# Nanobody design against Enhancer of rudimentary homolog

A tyrosine on a strand of Enhancer of rudimentary homolog, the target, meets all three CDR loops of the starting nanobody, offering its ring for packing and its backbone for hydrogen bonds. Structures and the effects of swaps alike come from computational prediction, not measurement.

Target: MAQRHTIILIQPTTNRATRTFMDYESVPAAMDGICGQFEKRLKEANPNLRNITYDVSDLYKYIEALTDLSALVFDPAILAYAPFDRSWIKQQAFQRLKRLAKN

Starting binder: ELQLVESGGGLVQAGGSLTVSCAASGRTISNMVVGWSRQAPGKERELVAGILLRGRIVYADTVKGRFTISRDNAKNTLYLQMNSLKPEDTAMYYCAAQDVDDIRNLKTYWGQGTQVTVSG

Folding the sequences together gives this model.
């Protein structure tokens, strides 16, 4: 299956200068990227812990605290990006974490 | 309003080359997602090439290595250089642009198309 180029648009704080975007080769890769951003913040806040664990509810709190979060997913059939909101991103991130936990 | 007009289509022999152009007017396309799709009779429209966000360029596997997409921002024009043409490349070629400036109101514009016919 062809991979779908995914752009994550993020604004962590109310300062518009913090708005940026990151690109990924696929939706799963984008969800790994979002989770990785969260995990980086956990490590920075807890530098003495060897292993960081968290529940999906912790990830959701992080996502909800962002001033803005959305995704653009490229669909080659229409030669255009389709937009997805924070709620969709939370669902995709949960499914991604569920699959990784099953391994 | 953004308008897209394709040109440069025509009849060409297999193995030949052709450049199709897409002139944009009304708005600049330099920061838009742009590209080419094609539709052969009885088939669905398919991606040929695109210049996506962050400068990512994509090609359909069937044209990779033979076709080159480019954009001239000064002329507000998108190009498709087609080399080593095959009869299977025969199709109506459509230019498209997507304005992504307002994610809540994404808008895609299409041209009317230009016919490319490859004989032999």
């Amino acid at each position: 299956m062809a991979q779908r180029h995914t752009i994550i648009l993020i604004q962590p704080t109310t300062n518009r200068a913090t708005r940026t975007f990151m690109d990924y080769e696929s939706v799963p890769a984008a969800m790994d990227g979002i989770c990785g951003q969260f995990e980086k913040r956990l490590k920075e806040a807890n530098p003495n812990l060897r292993n960081i664990t968290y529940d999906v509810s912790d990830l959701y709190k992080y996502i909800e605290a962002l001033t803005d979060l959305s995704a653009l997913v490229f669909d080659p059939a229409i030669l255009a990006y389709a937009p997805f909101d924070r709620s969709w991103i939370k669902q995709q991130a949960f499914q991604r974490l569920k699959r990784l936990a099953k391994n | 309003e953004l308008q897209l007009v394709e040109s440069g289509g025509g009849l060409v022999q297999a193995g030949g080359s052709l450049t199709v152009s897409c002139a944009a007017s009304g708005r600049t396309i330099s920061n838009m997602v742009v590209g080419w799709s094609r539709q052969a009779p009885g088939k669905e429209r398919e991606l040929v090439a695109g210049i996506l966000l962050r400068g990512r360029i994509v090609y359909a596997d069937t044209v990779k290595g033979r076709f080159t997409i480019s954009r001239d921002n000064a002329k507000n024009t998108l190009y498709l250089q087609m080399n080593s043409l095959k009869p299977e490349d025969t199709a109506m070629y459509y230019c498209a642009a997507q304005d992504v400036d307002d994610i809540r109101n994404l808008k895609t514009y299409w041209g009317q198309g230009t016919q490319v016919t490859v004989s032999g």

Numbering is sequential along each chain, with no antibody scheme. The tyrosine, target Y81, is surrounded by binder V33, L52, L53 and Q98. Binder R54 and R56 pair with target D23 and E25, while binder L47, A96 and W110 enclose target L79. Each round alters the best design so far, and only improvements are carried forward.

## Round 1: G35L

With G35L in CDR1, predicted binding is reduced. Glycine grazes target L79, and leucine adds only glancing contacts with target F74 and A80. Target L79 loses binder A96 and meets binder R45, suggesting that the side chain disturbs a close fit.

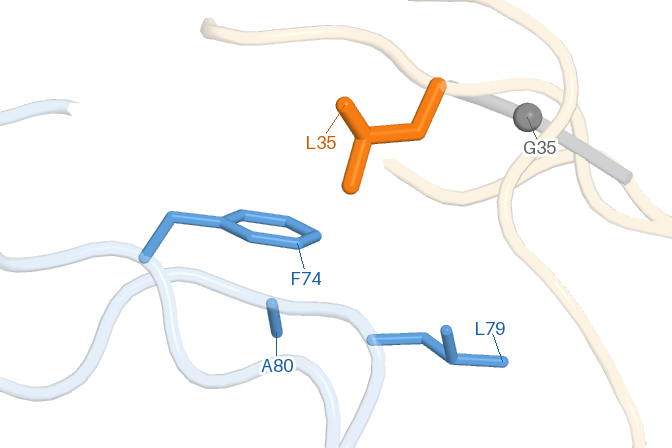
G35L beside target F74, L79 and A80, with the old side chain gray, the new one orange and target residues blue. In every panel, a dashed line is a polar contact in that particular model; a bond that most other predictions lack is treated as absent in the text.

## Round 2: R54N

R54N in CDR2 reduces predicted binding. Arginine lies against target F21 and forms a salt bridge with target D23, whereas asparagine hydrogen-bonds to target H5 and D23. These bonds apparently cannot offset the lost contacts, which include the backbone bond from binder L53 to target Y81.

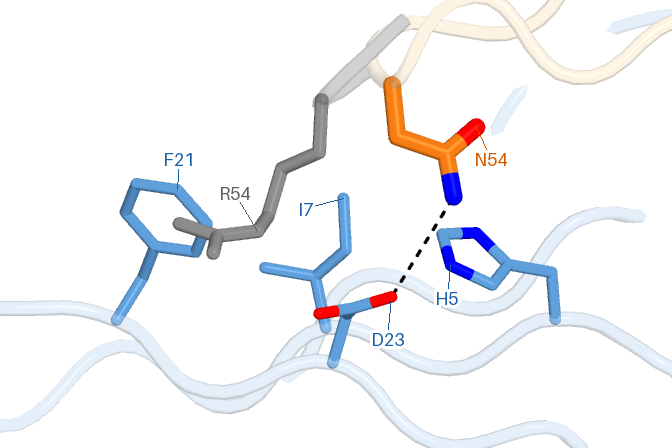
R54N with target H5, I7, F21 and D23.

## Round 3: Q98L

After Q98L in CDR3, predicted binding is greatly reduced. Glutamine rests against target A80 and Y81 and hydrogen-bonds to the latter's backbone. A leucine side chain cannot make that bond, a plausible cause, although the variant cannot be placed reliably.

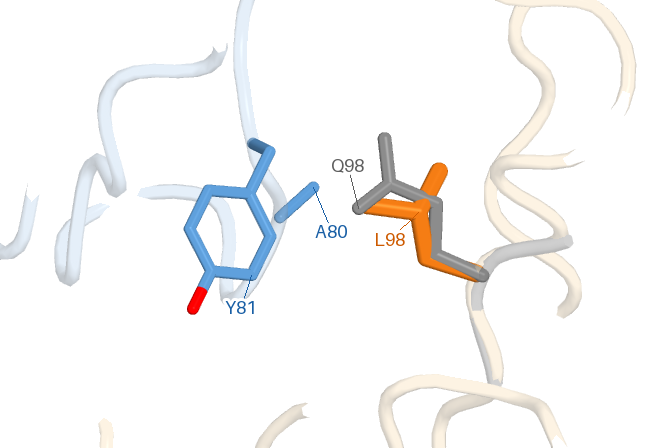
Q98L laid onto the earlier design's pose, with target A80 and Y81.

## Round 4: G35A and R56G

Pairing G35A with R56G in CDR2 reduces predicted binding. Alanine finds no stable partner. Glycine gives up arginine's contact with target H5 and salt bridge to target E25, and only brushes target D23. Binder L53 also loses its backbone bond to target Y81. Either swap could be responsible.

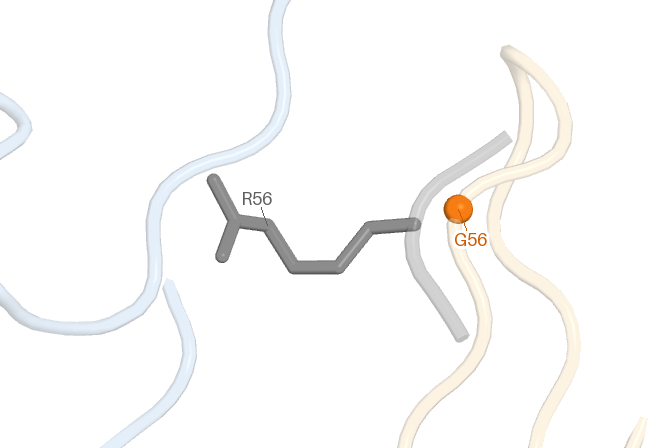
R56G, with the old binder laid onto the new pose.

## Round 5: R54F and L106P

R54F, together with L106P in CDR3, improves predicted binding, and both swaps are kept. Phenylalanine trades the salt bridge for packing against target I7 and D23, while proline retains leucine's contact with target P83. Binder V100 now reaches target L72, and binder R104 forms a salt bridge with target D68. Proline may help seat CDR3, but neither swap is tested alone.

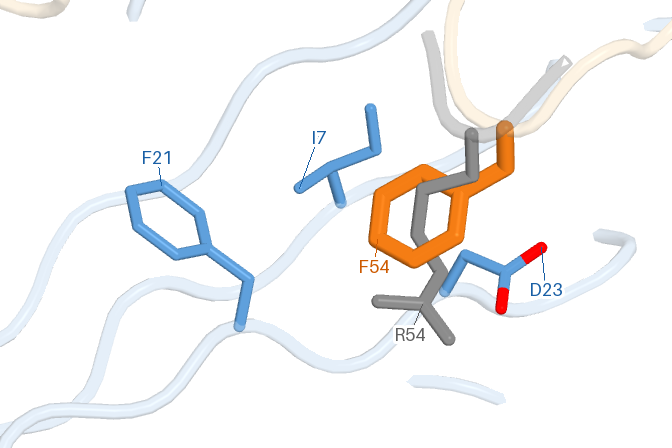
R54F with target I7, F21 and D23.

## Round 6: G35M and I103L

When G35M accompanies I103L in CDR3, predicted binding is reduced. Methionine settles against target F74 and L79, and leucine adds target F21 to isoleucine's partners, target L9 and L72. However, binder L47 leaves target P76 and binder A96 leaves target L79, so crowding at position 35 may outweigh the gains.

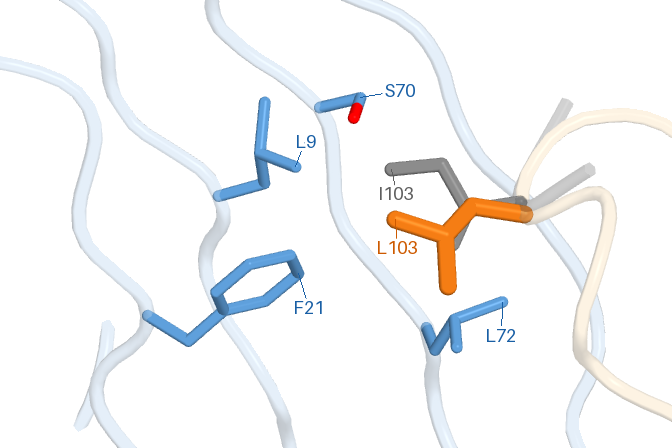
I103L with target L9, F21, S70 and L72.

## Round 7: V33M, A96N and Q98W

V33M in CDR1, with A96N and Q98W in CDR3, leaves predicted binding essentially unchanged. Methionine keeps target Y81 and adds target I7, while asparagine loses alanine's contact with target L79. Tryptophan lies against target F74 and Y81 and hydrogen-bonds to the backbone of target L79, perhaps replacing glutamine's bond. The swaps are not kept.

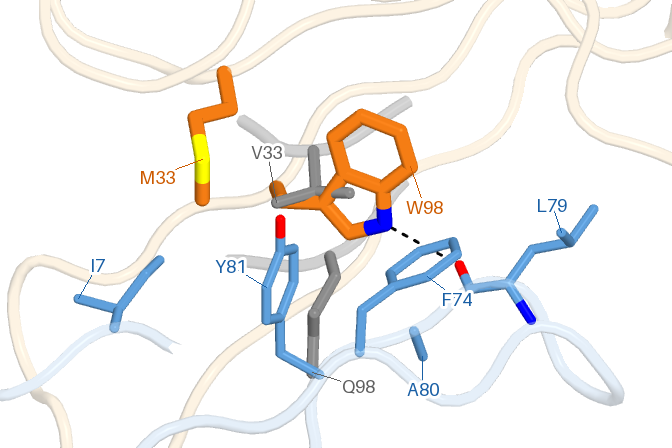
Q98W and V33M with target I7, F74, L79, A80 and Y81.

## Round 8: R56K, V100T and I103V

With R56K, V100T and I103V, predicted binding is improved, making this the best design so far. Lysine preserves the contact with target H5 and the salt bridge to target E25. In CDR3, threonine stays on target L72, and valine touches target F21 as well as L9 and L72. These conservative swaps may refine the fit, though their contributions cannot be separated.

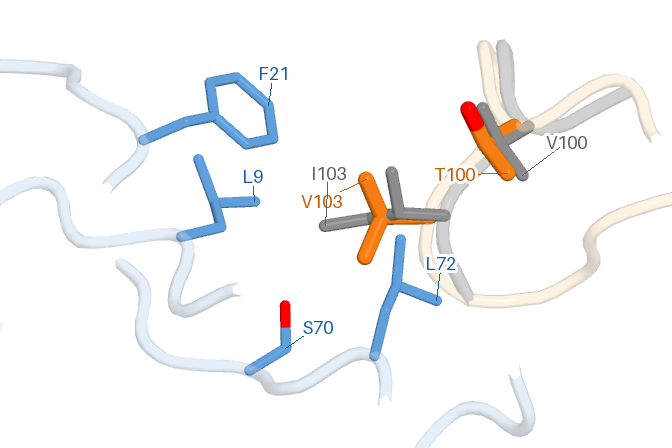
I103V and V100T with target L9, F21, S70 and L72.

## Round 9: L52Y, L53I and V103M

The CDR2 swaps L52Y and L53I, combined with V103M, sharply reduce predicted binding. Tyrosine keeps leucine's partners, target H5, F74 and Y81, and methionine adds target A71. Isoleucine holds target I7 but loses both packing and backbone bonding with target Y81, which may account for part of the decline.

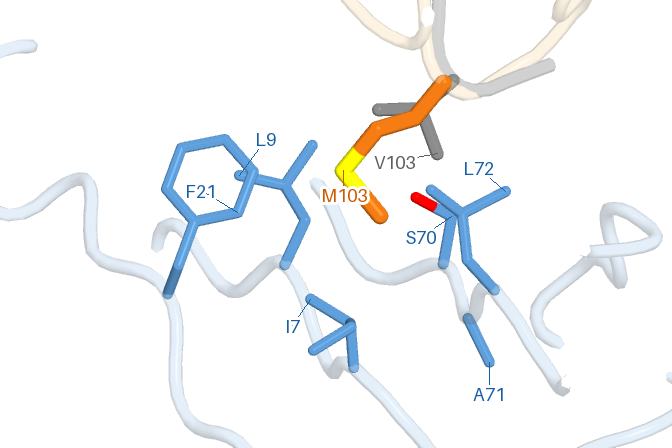
V103M with target L9, F21, A71 and L72.

## Round 10: L53W, T100Y and R104L

Following L53W, T100Y and R104L, predicted binding is greatly reduced. Tryptophan reaches target L72 but loses the backbone bond to target Y81, which now bonds to the new tyrosine. In CDR3, leucine exchanges the salt bridge to target D68 for contact with target F84 and D85. Added bulk and lost charge pairing are both possible causes.

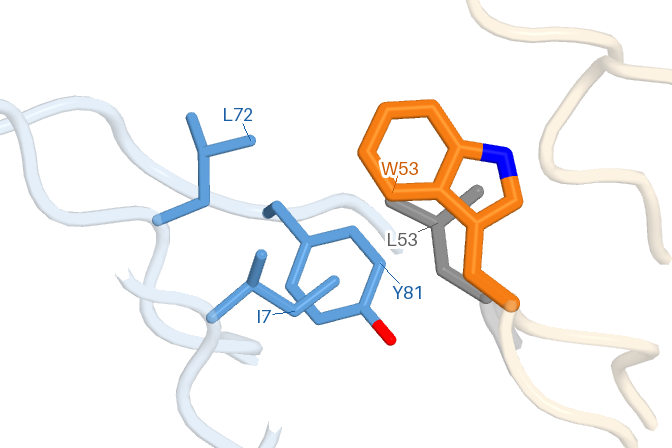
L53W with target I7, L72 and Y81.

## Round 11: F54R, T100V and T108N

The reversions F54R and T100V, plus T108N in CDR3, leave predicted binding about the same and are set aside. Arginine regains the salt bridge to target D23 but loses phenylalanine's contacts with target I7 and M22. Valine still meets target L72, and asparagine, like threonine, skims target A80. Charge pairing may compensate for packing at position 54.

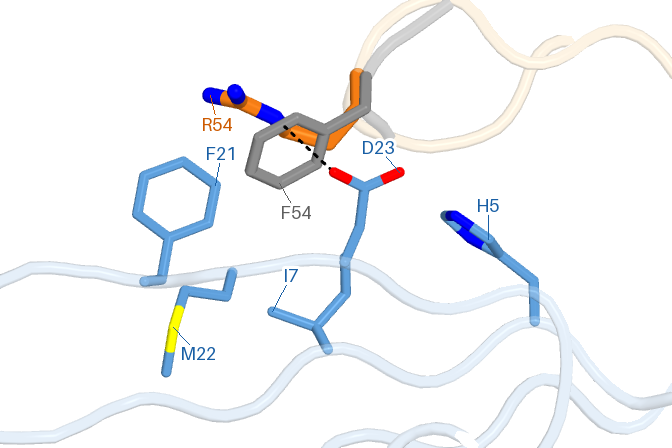
F54R with target H5, I7, F21, M22 and D23.

## Round 12: G35I, L52R and V58I

Together, G35I, L52R and V58I strongly reduce predicted binding. Binder I35 presses on target L79, while binder I58 in CDR2 loses a faint contact with target F74. Arginine abandons target F74 and Y81 to bond with target H5 and E25, and binder L53 loses its backbone bond. The new polar contacts seem a poor exchange, though position 35 may also contribute.

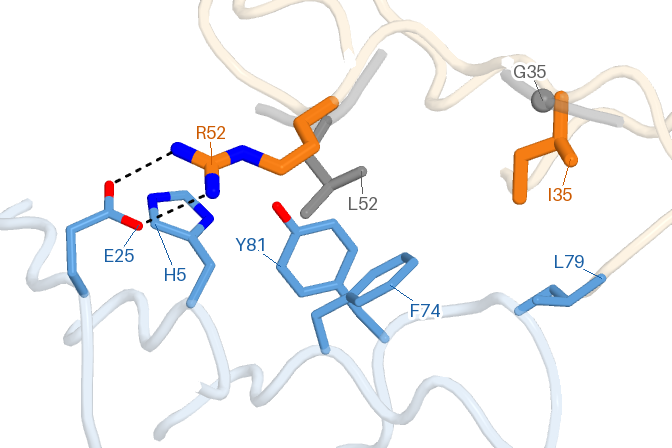
L52R and G35I with target H5, E25, F74, L79 and Y81.

## Round 13: G35Y

G35Y alone greatly reduces predicted binding. Where glycine only grazes target L79, tyrosine lies against it and bonds to its backbone. Yet binder L47 and A96 lose target P76 and L79, respectively, suggesting that the ring fits only at its neighbours' expense.

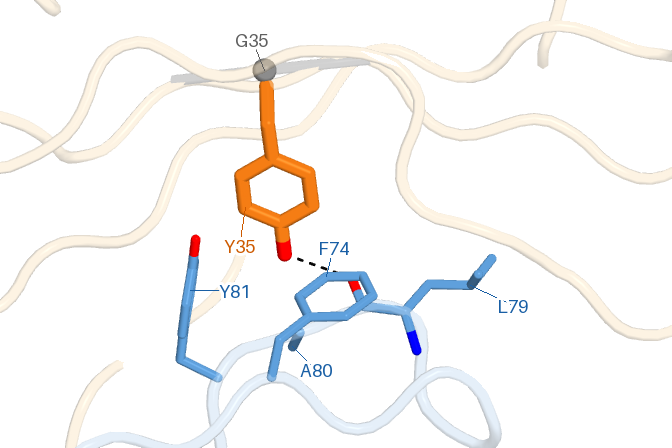
G35Y with target F74, L79, A80 and Y81, the old binder laid onto the new pose.

## Round 14: T108S

T108S improves predicted binding and joins the best design so far. Serine, a methyl group smaller than threonine, makes the same marginal contact with target A80. The contacts do not explain the gain.

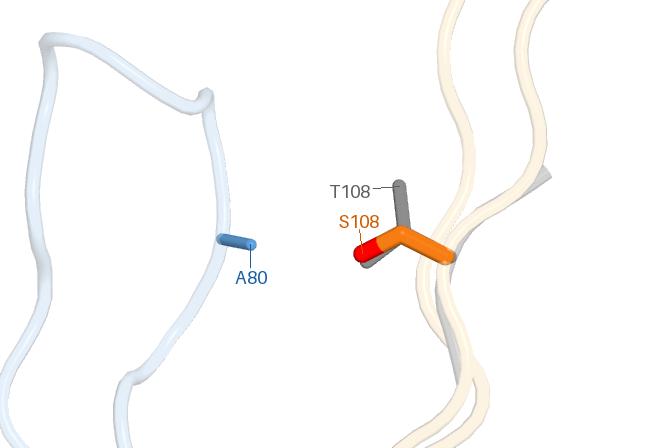
T108S beside target A80.

## Round 15: K56D and P106Y

With K56D and P106Y, predicted binding is sharply reduced, and no trustworthy pose emerges. Aspartate puts a negative charge where lysine pairs with target E25, and tyrosine replaces the compact proline against target P83. Repulsion or a reshaped CDR3 could be responsible.

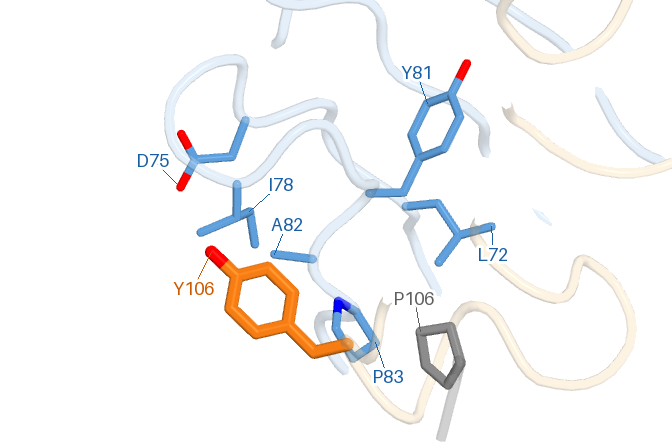
P106Y laid onto the earlier design's pose, with target residues including L72, Y81 and P83.

## Round 16: Q98I

Q98I reduces predicted binding by a wide margin. The variant's placement is uncertain, but isoleucine, like leucine, lacks a side-chain group to bond with the backbone of target Y81. The two results point to a need for hydrogen bonding here.

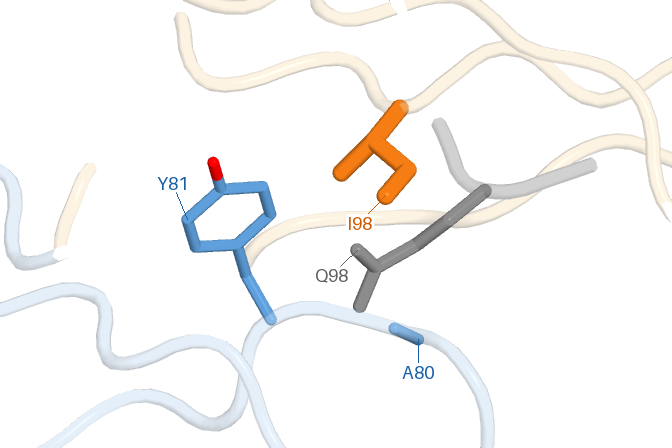
Q98I with target A80 and Y81.

## Round 17: S30G

After S30G in CDR1, predicted binding is effectively unchanged, so serine stays. Neither residue has a lasting contact with the target, consistent with a position outside the interface.

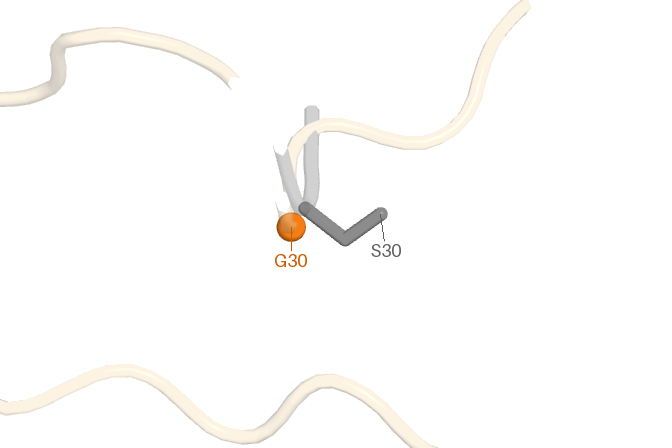
S30G, with no target residue near enough to draw.

## Round 18: F54V

F54V makes no appreciable difference to predicted binding, and phenylalanine is retained. Valine keeps contact with target F21 and D23 but not I7, and binder V103 loses target L72. An aromatic ring appears dispensable: arginine, phenylalanine and valine can all reach target F21, which asparagine does not.

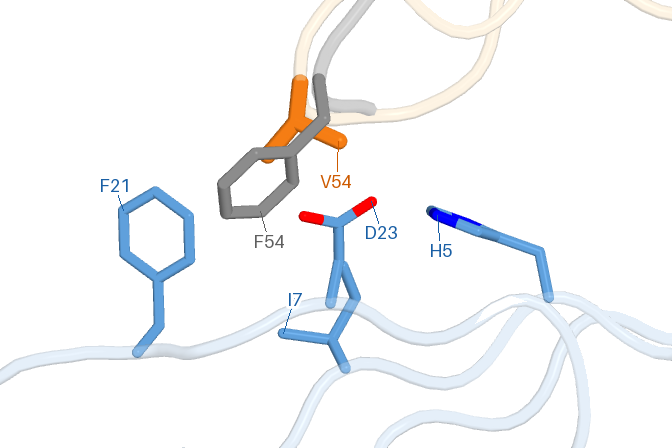
F54V with target H5, I7, F21 and D23.

## Round 19: G35N and L53I

When G35N is paired with L53I, predicted binding is reduced. Isoleucine this time preserves leucine's contacts, including the backbone bond to target Y81. Asparagine bonds to the backbone of target L79, but binder L47 and A96 lose target P76 and L79, as with G35Y. Position 35 is therefore the likelier cause, though it is not isolated.

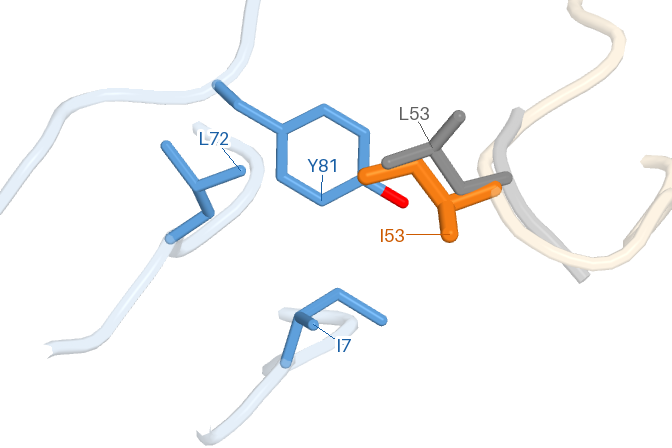
L53I with target I7, L72 and Y81.

## The resulting design

The overall best is the design from round 14, carrying R54F, R56K, V100T, I103V, L106P and T108S. Its predicted binding is greatly improved over the start, and its interface is modelled with confidence.

Final binder: ELQLVESGGGLVQAGGSLTVSCAASGRTISNMVVGWSRQAPGKERELVAGILLFGKIVYADTVKGRFTISRDNAKNTLYLQMNSLKPEDTAMYYCAAQDTDDVRNPKSYWGQGTQVTVSG

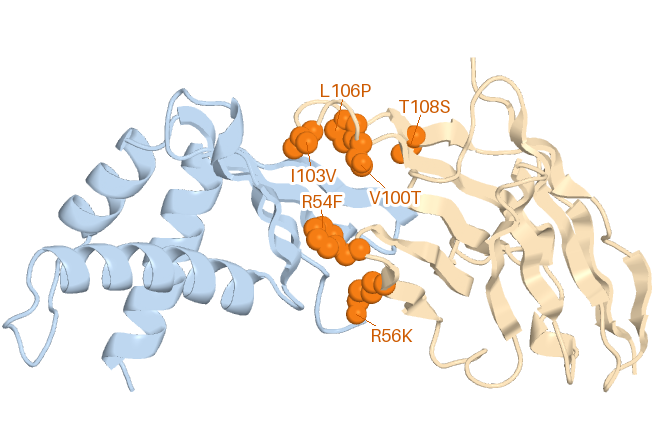
The whole final complex, with the target pale blue, the binder pale orange and side chains that differ from the start as orange spheres.

## What this target wants from a binder

The predictions favor nonpolar packing around target Y81, combined with hydrogen bonds to its strand. Leucines suit binder positions 52 and 53, with the latter's backbone bond intact. Position 98 favors a hydrogen-bond donor: glutamine serves, and tryptophan is tolerated in one combination. Around target L79, the preferred arrangement is binder L47, A96 and W110, with glycine at 35.

Across target L9, F21, L72 and P83, the favored design uses compact CDR3 residues, binder T100, V103 and P106, although each arrives alongside other swaps. Positive charges at binder 56 and 104 complement target E25 and D68. Binder position 54 accepts varied side chains that reach target F21, and serine is preferred to threonine at 108 for no evident structural reason.

The predictions disfavor aliphatic residues at binder position 98 and every tested design that replaces glycine 35. On the weaker evidence of combined swaps, they also argue against tyrosine or arginine at 52, tryptophan at 53, and removing the positive charge at 56 or 104. Extra contacts tend not to help when they displace existing ones.